Engineer: A phenylalanine at the end of a helix sits amid several binder side chains at this site. The target is acyl carrier protein from Rhodobacterales, and the binder is a nanobody.

Target sequence: MQTREDIKAFIVQEFVPGGSTGEIGDDLDLLNTGVIDSLGVLNLISALENDFGLVIEPEDMDTANFATVEKIHAFIHAKRAA

Starting binder: QVQLVESGGGLVQAGGSLRLSCAASGIKFKHHIMAWYRQDPGKQRALVARIDLLGKADYDDSVKGRFTISRDNAKNTVHLQMNSLKPEDTAVYYCNAVLLFSDIEYWGQGTQVTVSS

Predicted starting complex, target first:
């Protein structure tokens, strides 16, 4: 079972060295706050494909899918359900 | 090939200590949530301790203060330090790995811990 806290832990591991999950709310805009920049979105997508085995299609490449922890959670659940 | 290999089990007197180790291979260890479970005969496996990607640990109430889970992402290992052991801690202990963002889950073969009174 994957929780929003597990997603926050991943984001901190990859994008916020020395940070904590308490700094990232479910609704925090990761792109506008600069937690993840546009290169970071590409790195996230690459990890989802190569490290986690998700099938990412061209229509999935909308940055809105990755703007918050809540949206990332929803995206992953939708891909796993398909 | 994915493998989780437990070690460090054995027979110990009540009040004693054991340190379990789990060596992982064939997985991207840093992306797995790691855990220890234990199982009495005829019962379901029960969670003992869980450690997330950042090293945050969660414990079953029965072992809090006595057991410590830790991970070393550089060595692909997870450990369970078991102190103040009680006869009710007697069980087969299993290493568990769950790949983040998936239902993919791996189990070790288990290591027996026996605590005599």
């Amino acid at each position: 079972m994957q929780t929003r806290e597990d997603i926050k832990a991943f984001i901190v591991q990859e994008f916020v060295p020395g940070g904590s999950t308490g700094e990232i709310g479910d609704d925090l805009d990761l792109l506008n706050t600069g937690v993840i920049d546009s290169l970071g979105v590409l790195n996230l997508i690459s990890a989802l494909e190569n490290d986690f085995g998700l099938v990412i299609e061209p229509e999935d490449m909308d940055t809105a899918n990755f703007a918050t922890v809540e949206k990332i959670h929803a995206f992953i659940h939708a891909k796993r359900a398909a | 090939q994915v493998q989780l290999v437990e070690s460090g089990g054995g027979l110990v007197q009540a009040g004693g200590s054991l340190r379990l180790s789990c060596a992982a291979s064939g997985i991207k260890f840093k992306h797995h949530i790691m855990a220890w479970y234990r199982q009495d005969p005829g019962k379901q496996r029960a969670l003992v301790a869980r450690i997330d990607l950042l090293g945050k640990a969660d414990y079953d109430d029965s072992v809090k203060g006595r057991f410590t889970i830790s991970r070393d992402n550089a060595k692909n290992t997870v450990h369970l330090q078991m102190n103040s052991l009680k006869p009710e801690d007697t069980a087969v202990y299993y290493c568990n790995a769950v790949l983040l963002f998936s239902d993919i889950e791996y189990w070790g073969q288990g290591t027996q811990v026996t605590v005599s009174s």

Analyst: Everything I say about structures and binding comes from computation, not measurement. Numbering runs sequentially along each chain, without an antibody scheme. That phenylalanine is target F52, which forms a hydrophobic patch with F10, L48 and I76, bordered by the target's acidic D6, E14 and D51. Each binder mutant is compared with the baseline, the best design so far.

Engineer: In CDR1, H31 rests against target D51 and F52. Is the H31Y mutant going to bind worse?

Analyst: No, it is predicted to bind better, and becomes the baseline. Y31 keeps those contacts, reaches target F10 and E14, and hydrogen-bonds to E14. Its longer reach may help here, though that does not make the added contacts essential.

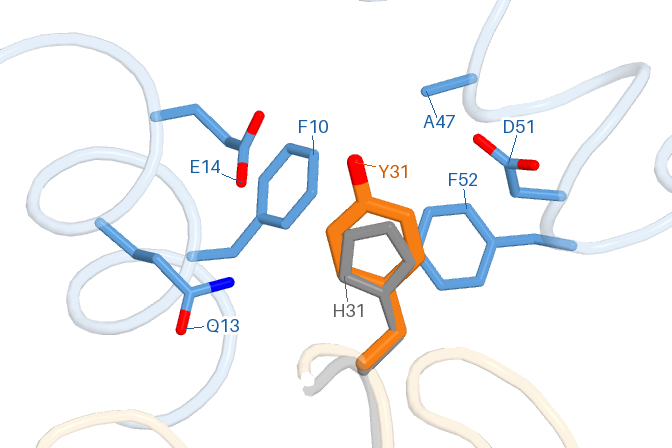
H31Y beside target F10, E14, D51 and F52, with the old side chain gray, the new one orange and target residues blue. Each close-up shows one of several predicted models, with close polar atoms joined by dashes; some don't hold up in repeat predictions, and the text doesn't count them.

Engineer: K30 forms a salt bridge with target E14 and a backbone hydrogen bond to Q13, while Y31 also bonds to E14. Is K30P with Y31F a gain or a loss?

Analyst: A large predicted loss. P30 keeps the backbone bond and F31 still meets target F10, D51 and F52, but neither engages E14. Losing the charge pair or constraining the loop with proline could be responsible; the mutations are not separated.

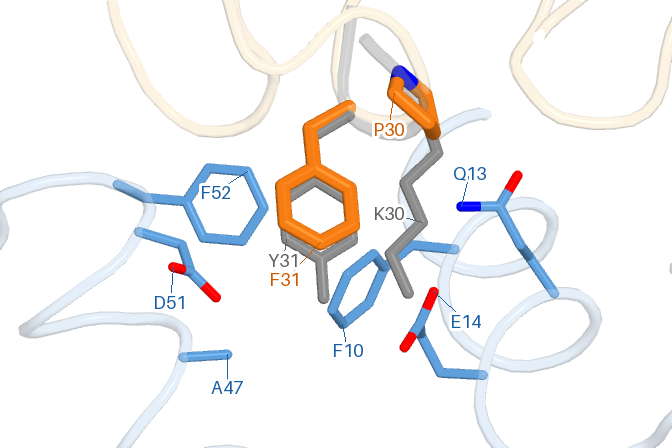
K30P and Y31F with target F10, Q13, E14 and F52.

Engineer: Y31 spans target F10, E14, D51 and F52, and the backbone of S102 in CDR3 bonds to target Q2. How does Y31L with S102Q compare with the baseline?

Analyst: It is modelled to bind more weakly. L31 loses target E14, while Q102 keeps the Q2 bond, leans on F52 and hydrogen-bonds to its backbone. Either mutation could carry the cost.

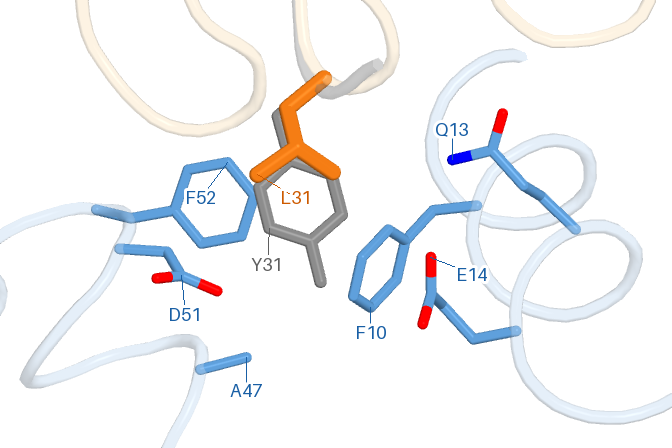
Y31L with target F10, E14, D51 and F52.

Engineer: F101 nestles among target I7, F10, L48, F52 and I76, its backbone bonded to Q2. After F101W, is binding more or less avid?

Analyst: Apparently neither; predicted binding is about unchanged, so F101 stays. W101 keeps those contacts and adds a backbone bond to target R80. The pocket seems to accept a larger ring without rewarding it.

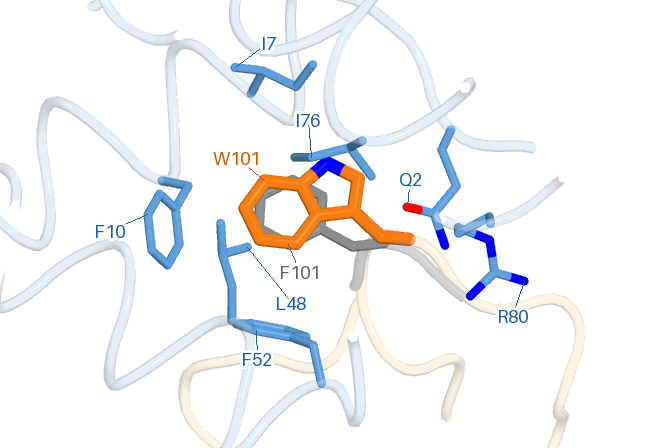
F101W among target I7, F10, L48, F52, I76 and R80.

Engineer: L99 lies against target F52 and makes a backbone bond to Q2. Is L99V going to bind worse?

Analyst: Yes, the prediction is worse. V99 keeps the bond but loses target F52, although binder L100 now touches that ring. Valine is probably too short to cover it from here.

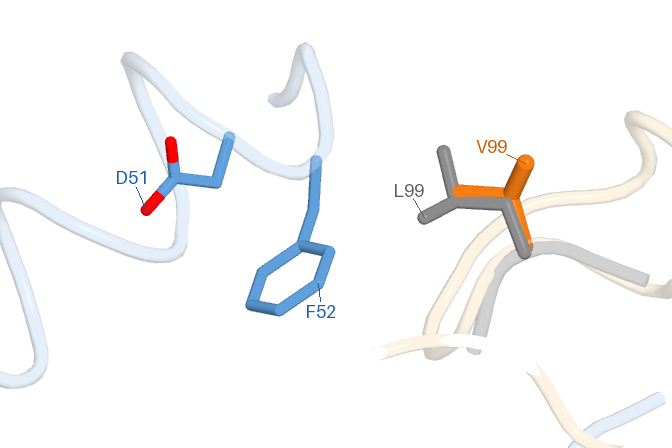
L99V beside target D51 and F52.

Engineer: L53 in CDR2 contacts target F10 and Q13, V98 grazes target Q2, and D103 pairs with target R80. Would you call L53W, V98I and D103G together a gain or a loss?

Analyst: A computed gain, and all three enter the baseline. W53 hydrogen-bonds to target D6 and covers A9 and F10, I98 has no stable contact, and G103 gives up the salt bridge. Binder F101 gains a backbone bond to target R80, while K30 loses its bonds to target Q13 and E14. These mixed changes single out no cause.

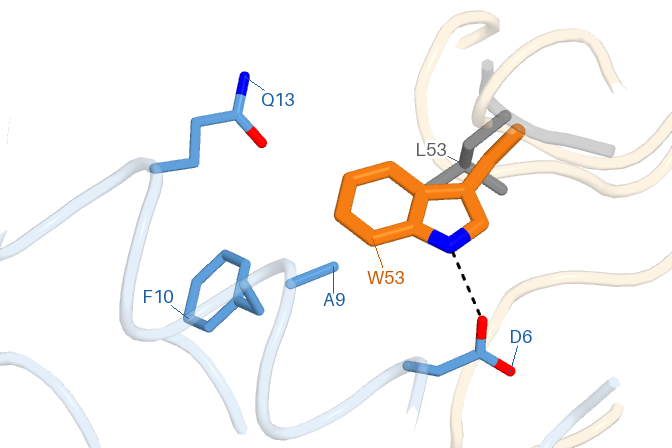
L53W with target D6, A9, F10 and Q13, the old binder overlaid on the new pose.

Engineer: W53L restores leucine in place of the ring touching target D6, A9 and F10. Describe its binding against the baseline.

Analyst: It is expected to bind more tightly, and is carried forward. L53 meets target F10 and Q13, K30 recovers its bonds, and Y31 hydrogen-bonds to target E14. Tryptophan may have displaced CDR1, which suggests the previous gain came from V98I, D103G or both.

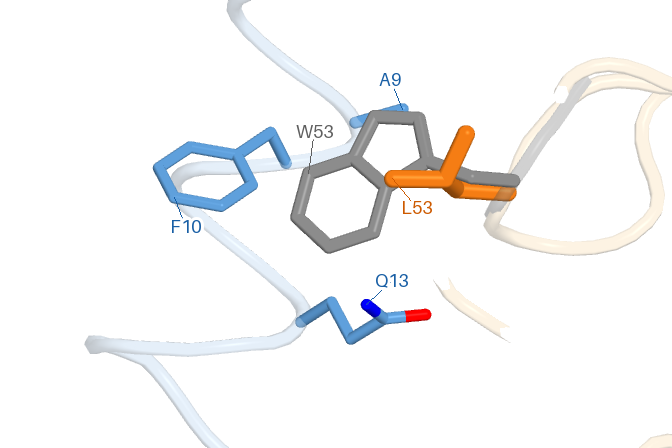
W53L with target A9, F10 and Q13, the old binder overlaid on the new pose.

Engineer: K28 forms a salt bridge with target D51, L53 touches target F10 and Q13, and L99 covers target F52. After K28F, L53A and L99Q, is binding more or less avid?

Analyst: Far less avid, by prediction. The mutant has no reliable placement, so its contacts cannot be read. Removing a charge pair along with both leucines plausibly strips away too much support.

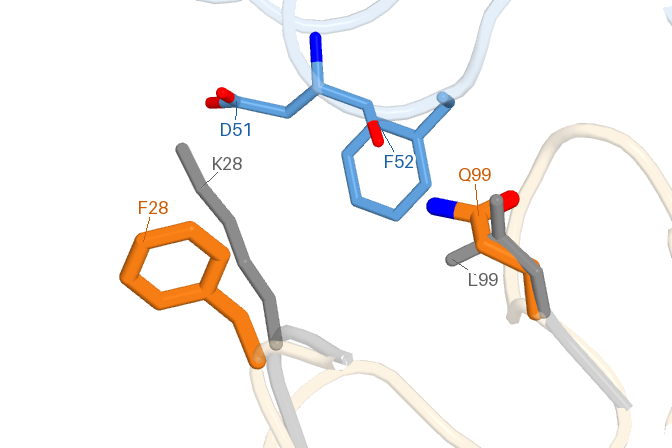
K28F and L99Q near target D51 and F52, the mutant overlaid on the earlier design's pose.

Engineer: R50 pairs with target D6, while L53 and L99 rest on target F10 and F52 respectively. Is a mutant with R50I, L53I and L99Y going to bind worse?

Analyst: Yes, far worse in the prediction, with no trustworthy binding geometry. The lost charge or either reshaped hydrophobic side chain could be responsible.

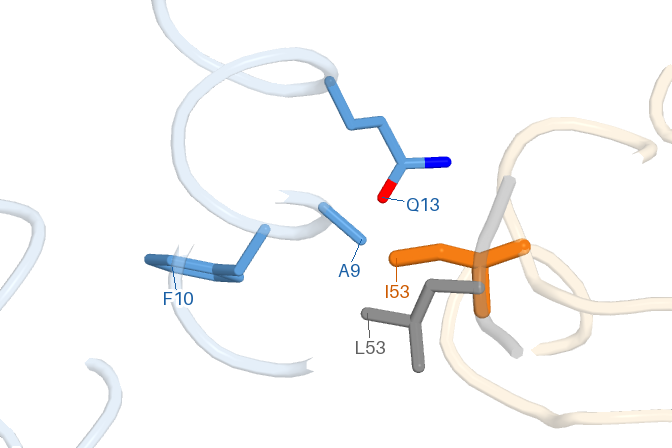
L53I with target A9, F10 and Q13.

Engineer: R50H alone replaces the arginine bridging to target D6. Is that a gain or a loss, in your view?

Analyst: A predicted loss. H50 makes no lasting target contact. Histidine is shorter and mostly neutral, so it probably cannot replace arginine opposite that carboxylate.

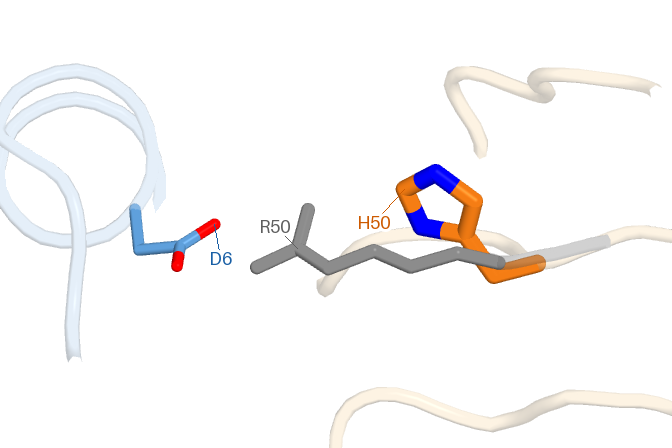
R50H beside target D6.

Engineer: S102 now hydrogen-bonds to the backbone of target F52, and through its own backbone to target R80. How does S102D compare with the baseline?

Analyst: Its computed binding is weaker. D102 instead touches target M1 and bonds to the backbone of Q2. Aspartate cannot donate a hydrogen bond as serine's hydroxyl does, which may explain the shift.

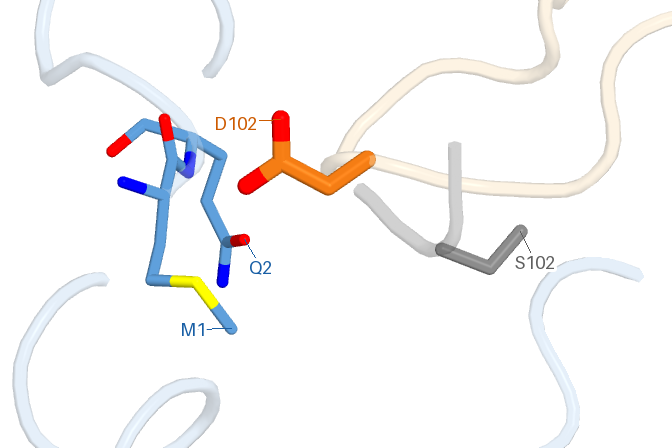
S102D with target M1 and Q2, the old binder overlaid on the new pose.

Engineer: Binder D52 sits near the like-charged target D6, and I98 only brushes target Q2. After D52N and I98Q, is binding more or less avid?

Analyst: More avid, the prediction suggests, and both join the baseline. N52 lightly touches target E5, D6 and A9, and Q98 hydrogen-bonds to target Q2. Binder I33 also reaches target Q2, and K56 reaches target E5. Relief of repulsion, the new bond or both may account for it.

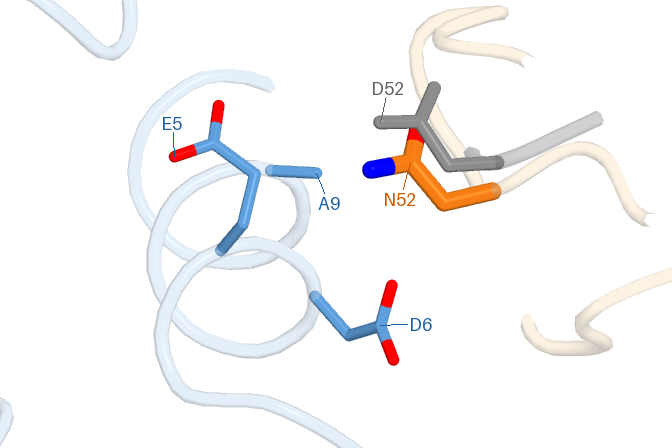
D52N with target E5, D6 and A9.

Engineer: N52 only skims target E5, D6 and A9. Is N52E going to bind worse?

Analyst: Yes, it is predicted to be much worse. E52 just grazes target A9, R50 loses its salt bridge to target D6, and I33 loses target Q2 and D6. A negative charge beside this acidic stretch probably disrupts its neighbours' contacts.

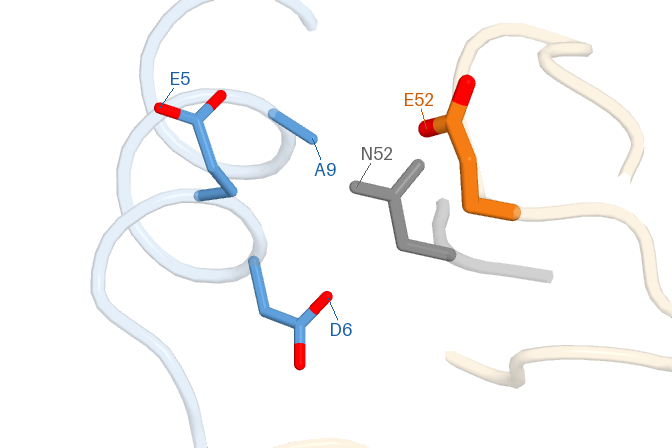
N52E with target E5, D6 and A9.

Engineer: Y31 bonds to target E14 and lies against E14, D51 and F52. Would you judge Y31N a gain or a loss?

Analyst: Seemingly a wash in the prediction, so Y31 stays. N31 retains only target F52. The contacts do not explain this tolerance, but tyrosine's bond to E14 appears dispensable in this baseline.

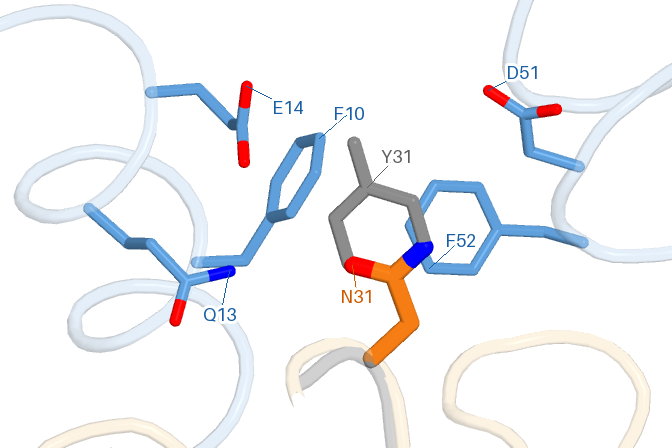
Y31N with target F10, E14, D51 and F52.

Engineer: K30 holds target Q13 and E14, and I33 sits against target Q2 and D6. Describe K30Y with I33S relative to the baseline.

Analyst: It is modelled to bind far more weakly. Y30 keeps the backbone bond but loses the salt bridge, and S33 has no steady partner. The hydrogen bonds from Y31 to target E14 and from Q98 to target Q2 also disappear. Lost charge and lost packing may both contribute.

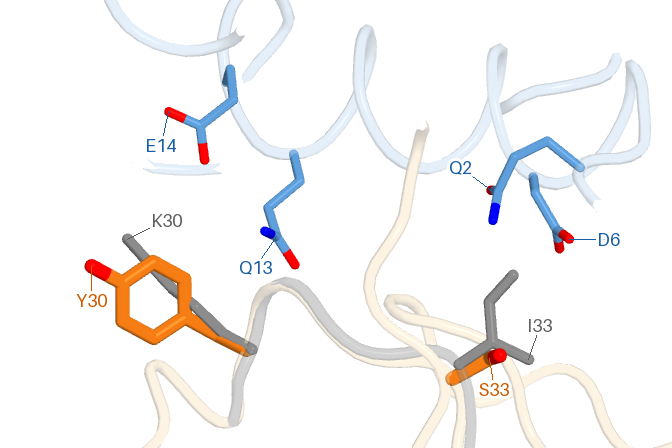
K30Y and I33S with target Q2, D6, Q13 and E14.

Engineer: L99 covers target F52, with its backbone bonded to Q2. After L99Y alone, is binding more or less avid?

Analyst: Much less avid, as computed, and no dependable pose emerges. Tyrosine may be too bulky where valine seemed too short. This mutation could also explain much of the loss in the earlier triple mutant containing it.

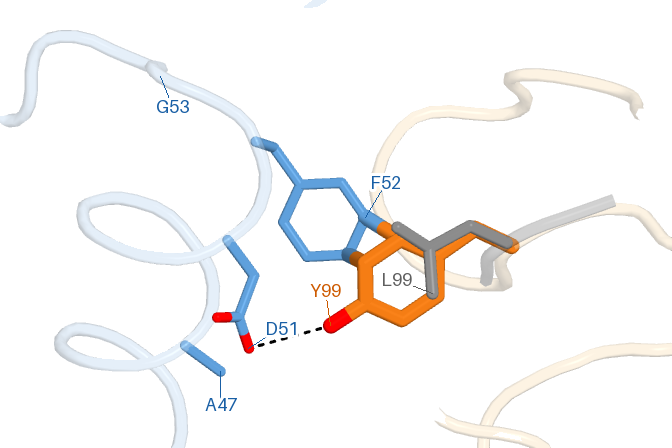
L99Y near target A47, D51, F52 and G53.

Engineer: Which design is best overall?

Analyst: The one carrying H31Y, D52N, V98Q and D103G. It is predicted to bind far better than the start, with a confidently modelled interface.

Final binder: QVQLVESGGGLVQAGGSLRLSCAASGIKFKYHIMAWYRQDPGKQRALVARINLLGKADYDDSVKGRFTISRDNAKNTVHLQMNSLKPEDTAVYYCNAQLLFSGIEYWGQGTQVTVSS

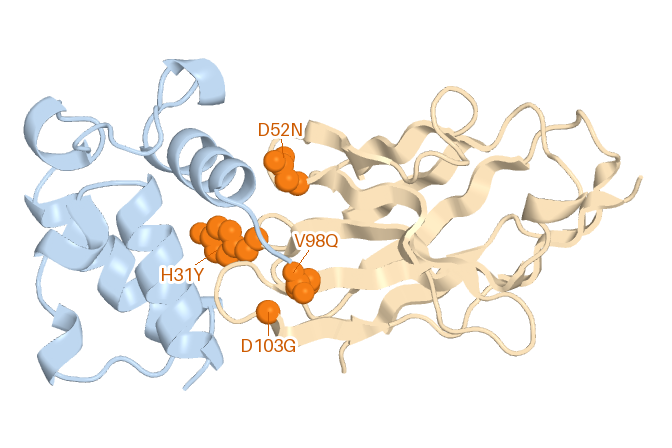
The final complex, with the target pale blue, the binder pale orange and side chains that differ from the start as orange spheres.

Engineer: What does this target want from a binder?

Analyst: The predictions favor a hydrophobic CDR3 over target F10 and F52, with leucines at binder positions 99 and 100 and an aromatic ring at 101, where phenylalanine and tryptophan fare alike. Binder L53 and L54 cover the target helix from A9 to Q13, and I33 rests on target Q2 and D6.

Around that core, they favor positive charges facing the target's acids: binder R50 opposite D6, K30 opposite E14 and K28 opposite D51, though only R50 is tested alone. Neutral polar side chains suit binder positions 52, 98 and 102, with Q98 bonding to target Q2 and S102 to the backbone of target F52. Position 31 accepts tyrosine or asparagine, and the salt bridge from 103 appears expendable.

The predictions argue against acidic residues at binder positions 52 and 102, tryptophan at 53, valine or tyrosine at 99, and giving up the charge pairs with target D6 and E14.